The binder covers a mostly helical surface of its target, a type II toxin-antitoxin RelE/ParE family toxin from Candidatus Nomurabacteria. Helices, a connecting loop and nearby strands present a mixture of hydrophobic, polar and acidic side chains.

Target sequence: MNKVEFARDEVYNFLLSFDDETVAKILGDLELLSELGHLLRPPKSKIIRKDLYELRVMGKLSIRIFYAFYKNKIFILHAFVKKTQKTPKKELEKVINILKYLR

The starting design, a 92-residue minibinder: MTFFKVEIDAPKEKAEEVVEEFKKVYKVEVKRIGDRAVEMSRDPNSFIPDLLLLLRGGNPSVLARKSDEELLKEAVERLKKKGYKVKVKELN

Backbone model:
Amino acid sequence: MNKVEFARDEVYNFLLSFDDETVAKILGDLELLSELGHLLRPPKSKIIRKDLYELRVMGKLSIRIFYAFYKNKIFILHAFVKKTQKTPKKELEKVINILKYLR
Amino acid sequence: MTFFKVEIDAPKEKAEEVVEEFKKVYKVEVKRIGDRAVEMSRDPNSFIPDLLLLLRGGNPSVLARKSDEELLKEAVERLKKKGYKVKVKELN
Repeated sequence: MNKVEFARDEVYNFLLSFDDETVAKILGDLELLSELGHLLRPPKSKIIRKDLYELRVMGKLSIRIFYAFYKNKIFILHAFVKKTQKTPKKELEKVINILKYLR
Repeated sequence: MTFFKVEIDAPKEKAEEVVEEFKKVYKVEVKRIGDRAVEMSRDPNSFIPDLLLLLRGGNPSVLARKSDEELLKEAVERLKKKGYKVKVKELN
């Protein structure tokens, strides 16, 4: 099982802000990510760029959770509710900046 | 992984009493997440709690792991004996 950390408390707080069914799906998918790590496969996980991945939580809301592998841990970097087919540029820019601080 | 949703017909001011009944059964440590949630974990270093009490909206609800079903049954029985109406729903 891979150790998971949140890069910032506000990411975890955001993920807990949804209705109970959505929170349960998020927790379940984070557990799966912890169990599988690099083995987590599409469509649940998508490679965004080198060292940056997107966990896809599907339900009544489409939630995307950016994560990276660093020092034998999985870092949850950023999350948002997907309302369009493509990840908005501003969300990607936020996570790239967070990733710079991790390195 | 699958969760049960435990709905407790009580005002959210009763959340501390609900937490205490779960603590007596699960032997967990408690961590408050602002005023929106209470994490309950047997291992305080685990990033995913064993129980998550959610305080948004009206009545408190608890997400509980299916793998702990026997402990959940005991905690629910304790709450019912204290006069709470409790509903358990399987999620996923």

Every structure and outcome here is a computer prediction, not a measurement. Residues are the binder's unless assigned to the target, and each mutant is built on and compared with the running best.

What happens with Ile48→Leu, at a loop residue resting against target Glu31? Computed binding goes up sharply, making this the running best. Leucine keeps that contact and adds target Leu27 and Leu30. Moving the branch point away from the backbone probably suits this hydrophobic patch.

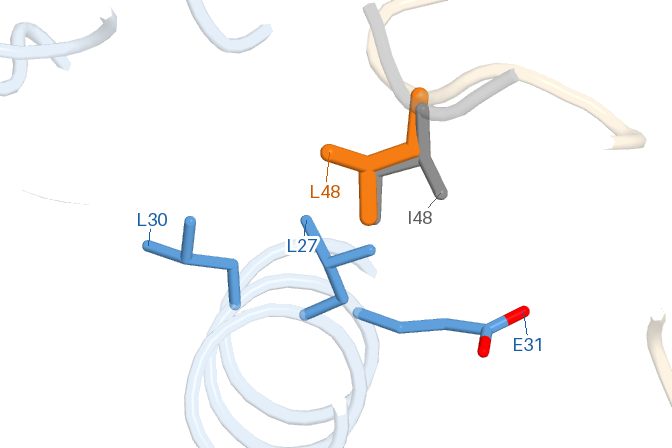
Ile48→Leu with target Leu27, Leu30 and Glu31, the old side chain in gray, the new in orange and the target in blue. These views use one predicted model apiece and draw its polar contacts as dashes; the description keeps to bonds found in a majority of the models.

How about Pro49→Leu + Arg65→Val, where the loop proline grazes target Tyr12 and the strand arginine forms a salt bridge with target Glu31? The pair is expected to hurt badly. Valine makes no lasting contact, leucine only brushes target Leu27, and Leu48 loses its new hydrophobic partners. Either the missing charge or a loosened loop could be responsible.

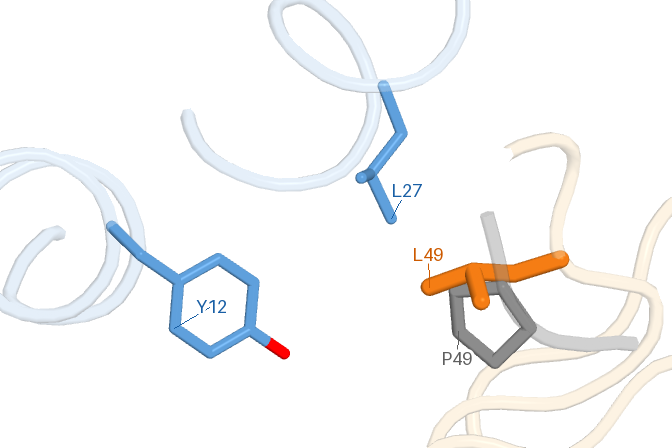
Pro49→Leu with target Tyr12 and Leu27.

On the binder's sheet, Arg36 lies against target Leu16 and Ser17, and Leu54 against target Asp20. What does Arg36→Asn + Leu54→Lys do? It is predicted to impair binding. Lysine gains a salt bridge to target Asp20 and hydrogen bonds to the target backbone, but asparagine falls out of contact, a loss that may outweigh them.

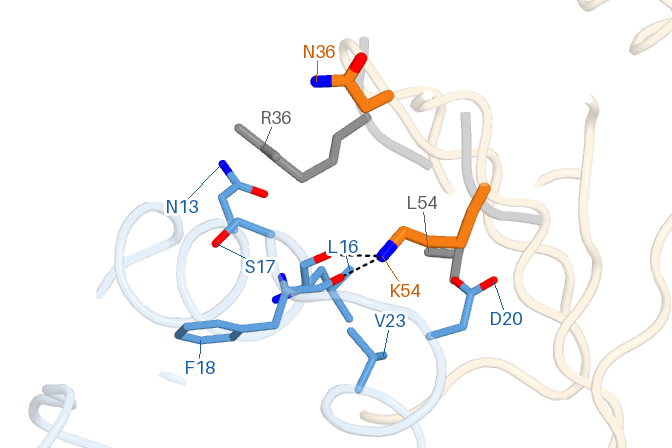
Arg36→Asn + Leu54→Lys with target Leu16, Ser17, Phe18 and Asp20.

What of Thr2→Glu + Arg36→Val + Leu63→Met, which changes that arginine, a threonine with no stable contact, and a strand leucine touching target Val23 and Ala24? Computed binding drops steeply. Methionine keeps both partners, glutamate finds none, and valine merely skims target Asn13 and Leu16. The arginine's lost reach is a suspect, though not isolated.

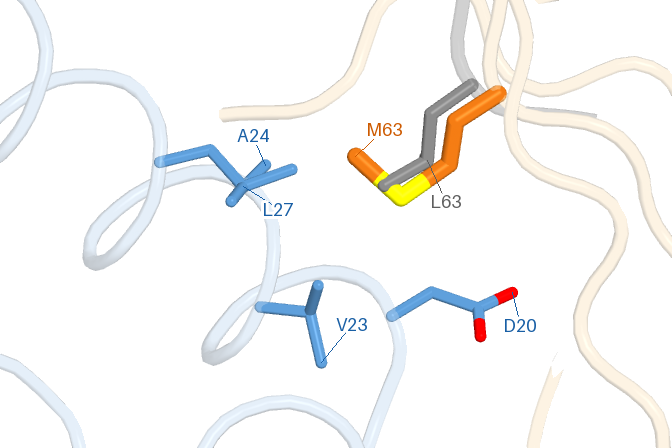
Leu63→Met with target Asp20, Val23, Ala24 and Leu27.

Strand residue Glu39 leans on target Tyr12 and hydrogen-bonds to it. How does Glu39→Tyr fare? It is predicted to impair binding severely. The new ring hardly meets target Tyr12 and loses the hydrogen bond, although the Phe47 backbone picks one up. A carboxylate seems the better partner for that tyrosine's hydroxyl.

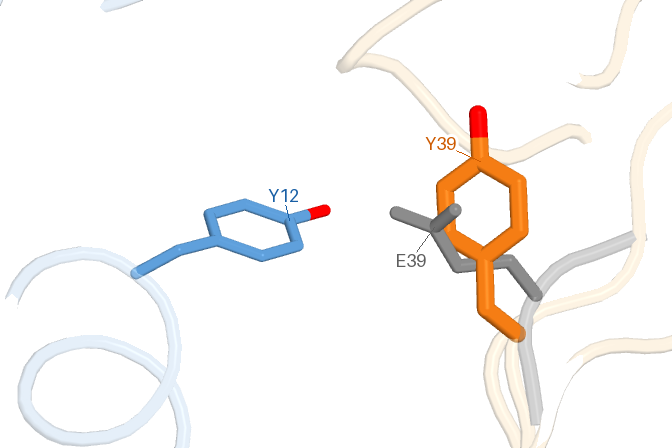
Glu39→Tyr with target Tyr12.

Also on the sheet, Lys5 forms a salt bridge with target Asp20, while Leu52 lightly touches target Leu16, Val23 and Leu27. What follows from Lys5→Leu + Leu52→Lys? Computed binding falls a long way. No reliable bound arrangement emerges, so contacts cannot explain it. Plausibly, a charge suits that hydrophobic patch poorly, and leucine offers the aspartate no polar partner.

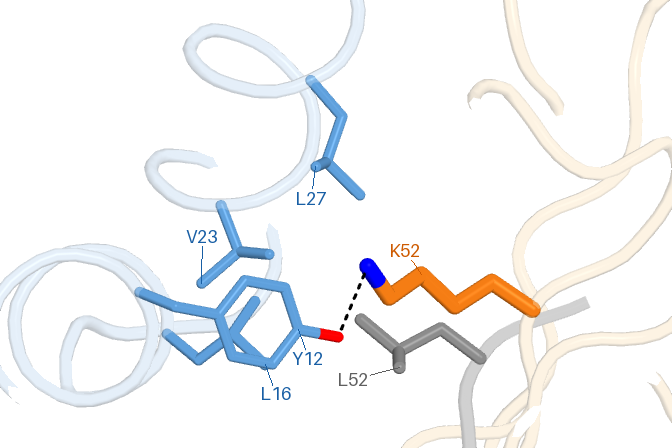
Leu52→Lys with target Tyr12, Leu16, Val23 and Leu27.

Does Pro49→Val alone matter, given the proline's faint contact with target Tyr12? It is expected to hurt greatly. Valine has no persistent contact, and Leu48 again leaves target Leu27 and Leu30. Both proline replacements share that loss, suggesting that the rigid ring shapes the loop for its neighbor.

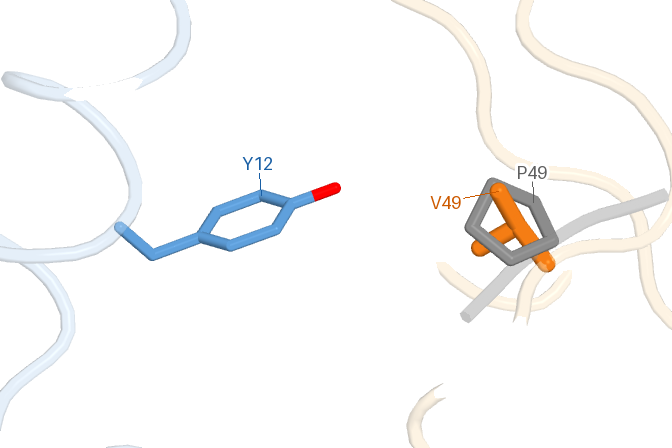
Pro49→Val with target Tyr12.

Strand residue Ala37 just reaches target Leu16, and loop residue Phe47 nestles against target Val4, Phe6 and Leu30. Where does Ala37→Tyr + Phe47→Ile lead? Computed binding goes down markedly. Tyrosine meets target Tyr12 and Leu16 and hydrogen-bonds to target Asn13, but isoleucine misses target Leu30. The smaller side chain may underfill its patch, or the tyrosine may crowd its neighbors.

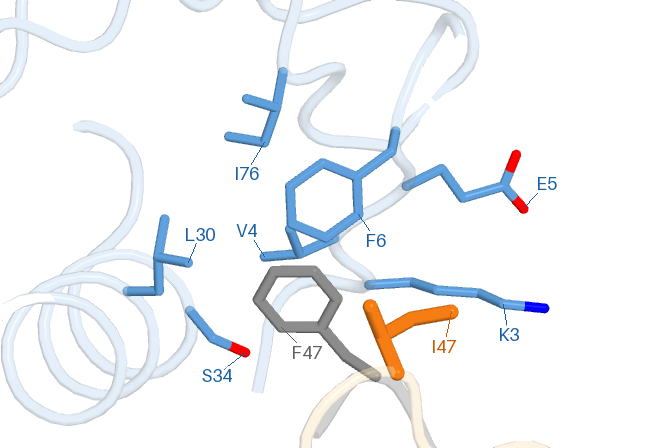
Phe47→Ile with target Val4, Phe6 and Leu30.

What about Lys5→Asn + Arg65→Lys + Ser67→Lys, which alters salt-bridge partners of target Asp20 and Glu31, plus a loop serine without a regular contact? This mutant is predicted to improve binding and becomes the running best. Asn5 hydrogen-bonds to target Asp20, Lys65 keeps the bridge to target Glu31, and Lys67 stays free. Both acids retain complementary partners, but no single mutation can take the credit.

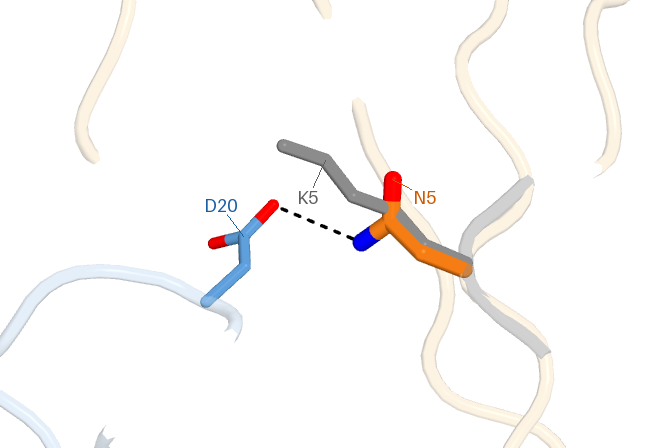
Lys5→Asn with target Asp20.

Loop residue Arg56 hydrogen-bonds to the backbone of target Leu16 and Phe18, lies along target Phe18 and Asp19, and pairs with target Asp20. What does Arg56→Ile bring? Computed binding plunges. Isoleucine only grazes target Leu16, Ser17 and Phe18, and the likely trouble is that it lacks arginine's length and hydrogen-bond donors.

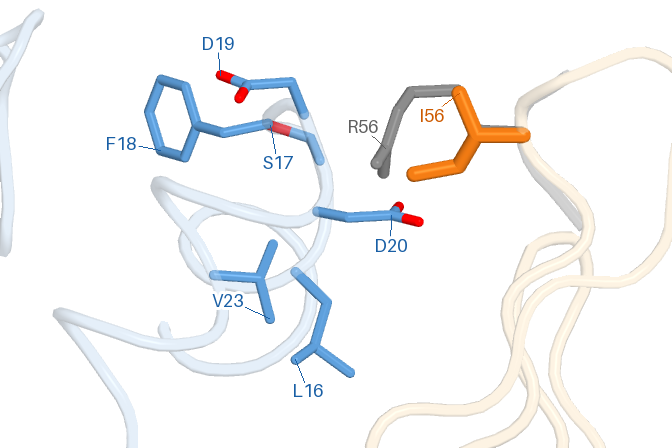
Arg56→Ile with target Leu16, Ser17, Phe18, Asp19 and Asp20.

Ala37 brushes target Leu16, Leu54 rests on target Asp20, and strand residue Leu91 skims target Asp20, Glu21 and Ala24. Will Ala37→Val + Leu54→Lys + Leu91→Lys help or hurt? It is expected to hurt considerably. Val37 and Lys91 hold no contacts, and Lys54 bridges to target Asp20 while Asn5 loses its bond there. The new bridge may simply displace an existing interaction.

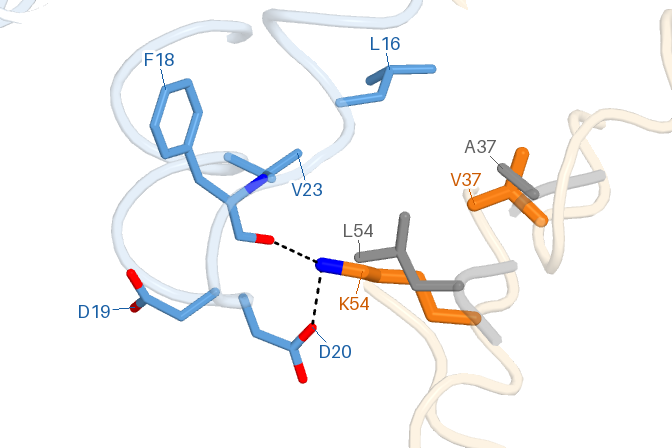
Ala37→Val + Leu54→Lys with target Leu16, Phe18 and Asp20.

What if Ala37→Trp + Phe47→Trp + Leu63→Tyr enlarges the alanine near target Leu16, the phenylalanine on target Val4, Phe6 and Leu30, and the leucine on target Val23 and Ala24? Computed binding goes down. Trp37 hydrogen-bonds to target Asn13, and Trp47 to target Glu31 and Ser34 while leaving target Phe6. Tyr63 trades target Ala24 for Asp20. Asn5 and Leu48 lose contacts, so the bulk perhaps disturbs the existing fit.

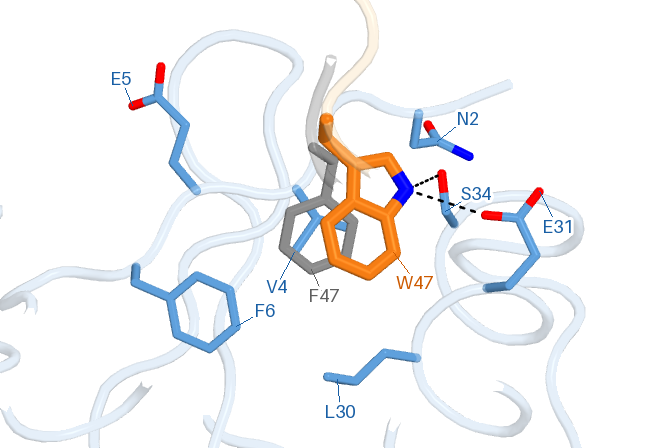
Phe47→Trp with target Val4, Phe6, Leu30, Glu31 and Ser34.

Strand residue Ile33 lightly meets target Asn13 and Leu16, while Leu54 and Arg56 engage target Asp20 and its surroundings. How does Ile33→Glu + Leu54→Phe + Arg56→Leu turn out? A large loss of binding is predicted. The binder shifts, phenylalanine settles on target Val23, and Glu33 and Leu56 disengage. Losing Arg56 probably contributes, given the isoleucine result.

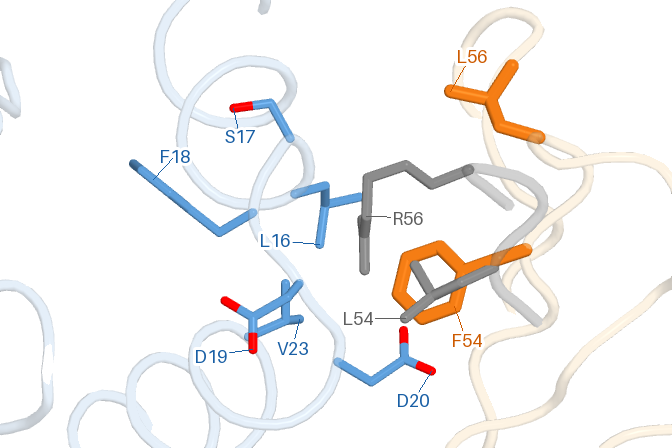
Leu54→Phe + Arg56→Leu with target Phe18, Asp19, Asp20 and Val23.

And Ala37→Val + Leu63→Ile + Lys65→His, changing the alanine beside target Leu16, the leucine on target Val23 and Ala24, and the lysine paired with target Glu31? This is predicted to impair binding. Valine presses on target Leu16, isoleucine exchanges target Ala24 for Asp20, and histidine hydrogen-bonds to target Glu31. Giving up the salt bridge is one plausible cost.

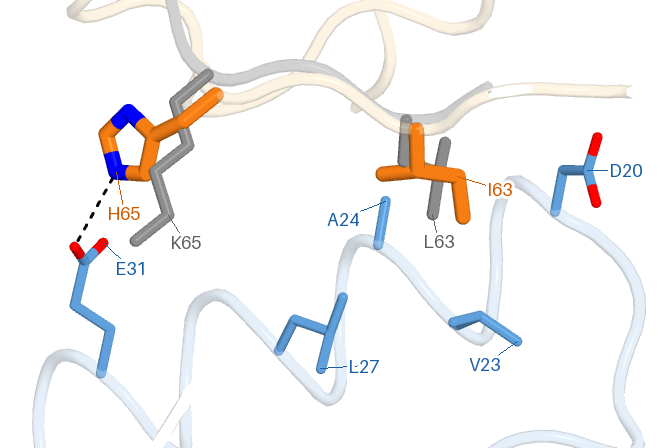
Leu63→Ile + Lys65→His with target Asp20, Val23, Ala24 and Glu31.

Glu39 bonds to target Tyr12, and Leu48 sits among target Leu27, Leu30 and Glu31. What comes of Glu39→Ser + Leu48→Phe? Computed binding declines steeply. Serine loses the tyrosine, while phenylalanine leaves target Leu27 and adds target Val4 and Ser34. Serine is probably too short to replace glutamate, though the larger ring may share the blame.

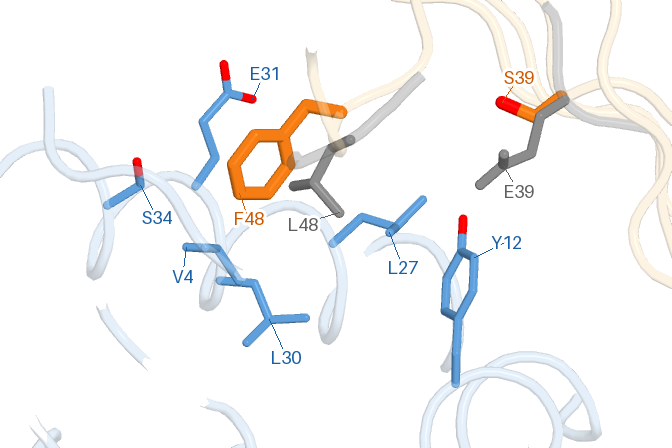
Glu39→Ser + Leu48→Phe with target Val4, Tyr12, Leu27, Leu30, Glu31 and Ser34.

Neither Glu7, on a strand, nor Tyr26, on a helix, consistently touches the target. What should we expect from Glu7→Lys + Tyr26→Phe? Computed binding goes up, and both join the running best. Phe26 remains out of contact, while Lys7 forms a salt bridge with target Asp20 as Arg56 gives up its own. Reversing a negative charge near that aspartate is a likely reason, but it is not tested alone.

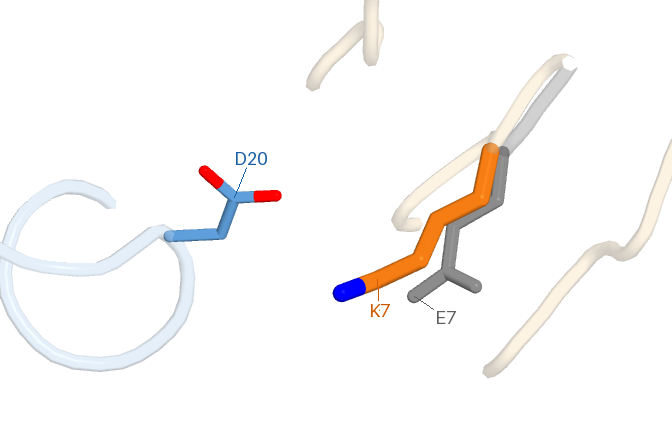
Glu7→Lys with target Asp20.

Arg36 now bonds to the backbone of target Asn13 and touches target Leu16 and Ser17, Leu54 covers target Asp20 and Val23, and Lys65 pairs with target Glu31. What does Arg36→Gln + Leu54→Val + Lys65→Asn do? It is expected to hurt substantially. Gln36 and Val54 lose their partners, and Asn65 scarcely reaches target Glu31. The shorter side chains apparently cannot span the gap.

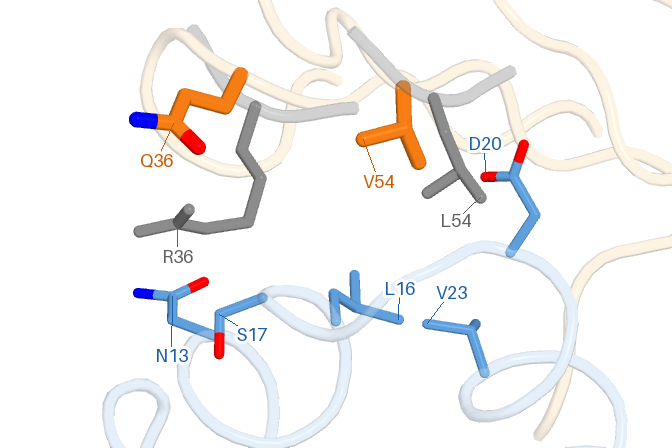
Arg36→Gln + Leu54→Val with target Asn13, Leu16, Ser17, Asp20 and Val23.

The best design overall carries Lys5→Asn + Glu7→Lys + Tyr26→Phe + Ile48→Leu + Arg65→Lys + Ser67→Lys. Its interface is modelled with confidence, and it is predicted to bind far better than the start.

Final sequence: MTFFNVKIDAPKEKAEEVVEEFKKVFKVEVKRIGDRAVEMSRDPNSFLPDLLLLLRGGNPSVLAKKKDEELLKEAVERLKKKGYKVKVKELN

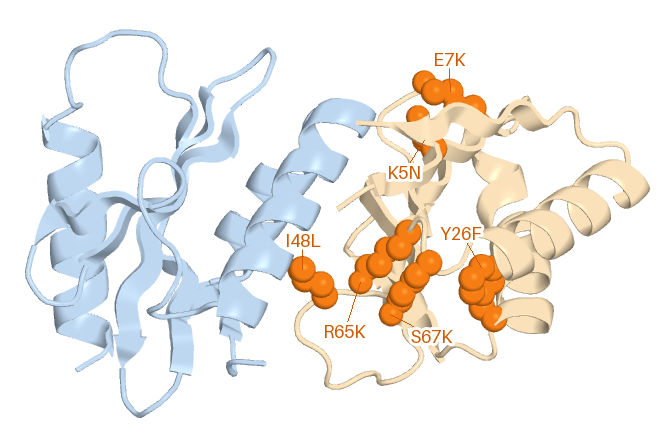
The whole final complex, with the target pale blue, the binder pale orange and side chains that differ from the start as orange spheres.

What, then, does this target want? Around target Val4, Phe6 and Leu30, the predictions favor a hydrophobic loop with Phe47 and Leu48, probably braced by Pro49. Phe3, Leu54 and Leu63 extend the nonpolar cover across target Val23, Ala24 and Leu27. The target's acids are best met by positive charges or hydrogen-bond donors: Asn5, Lys7 and Ser61 for target Asp20, and Lys65 for target Glu31. Long arginines at 36 and 56 reach the target backbone, and Glu39 pairs with target Tyr12.

The predictions most directly disfavor replacing Glu39, Pro49 or Arg56. The combined mutants also caution against shortening Arg36, removing the charge at 65, placing lysine at 52 or 54, and enlarging Ala37, even when the new side chain gains contacts of its own.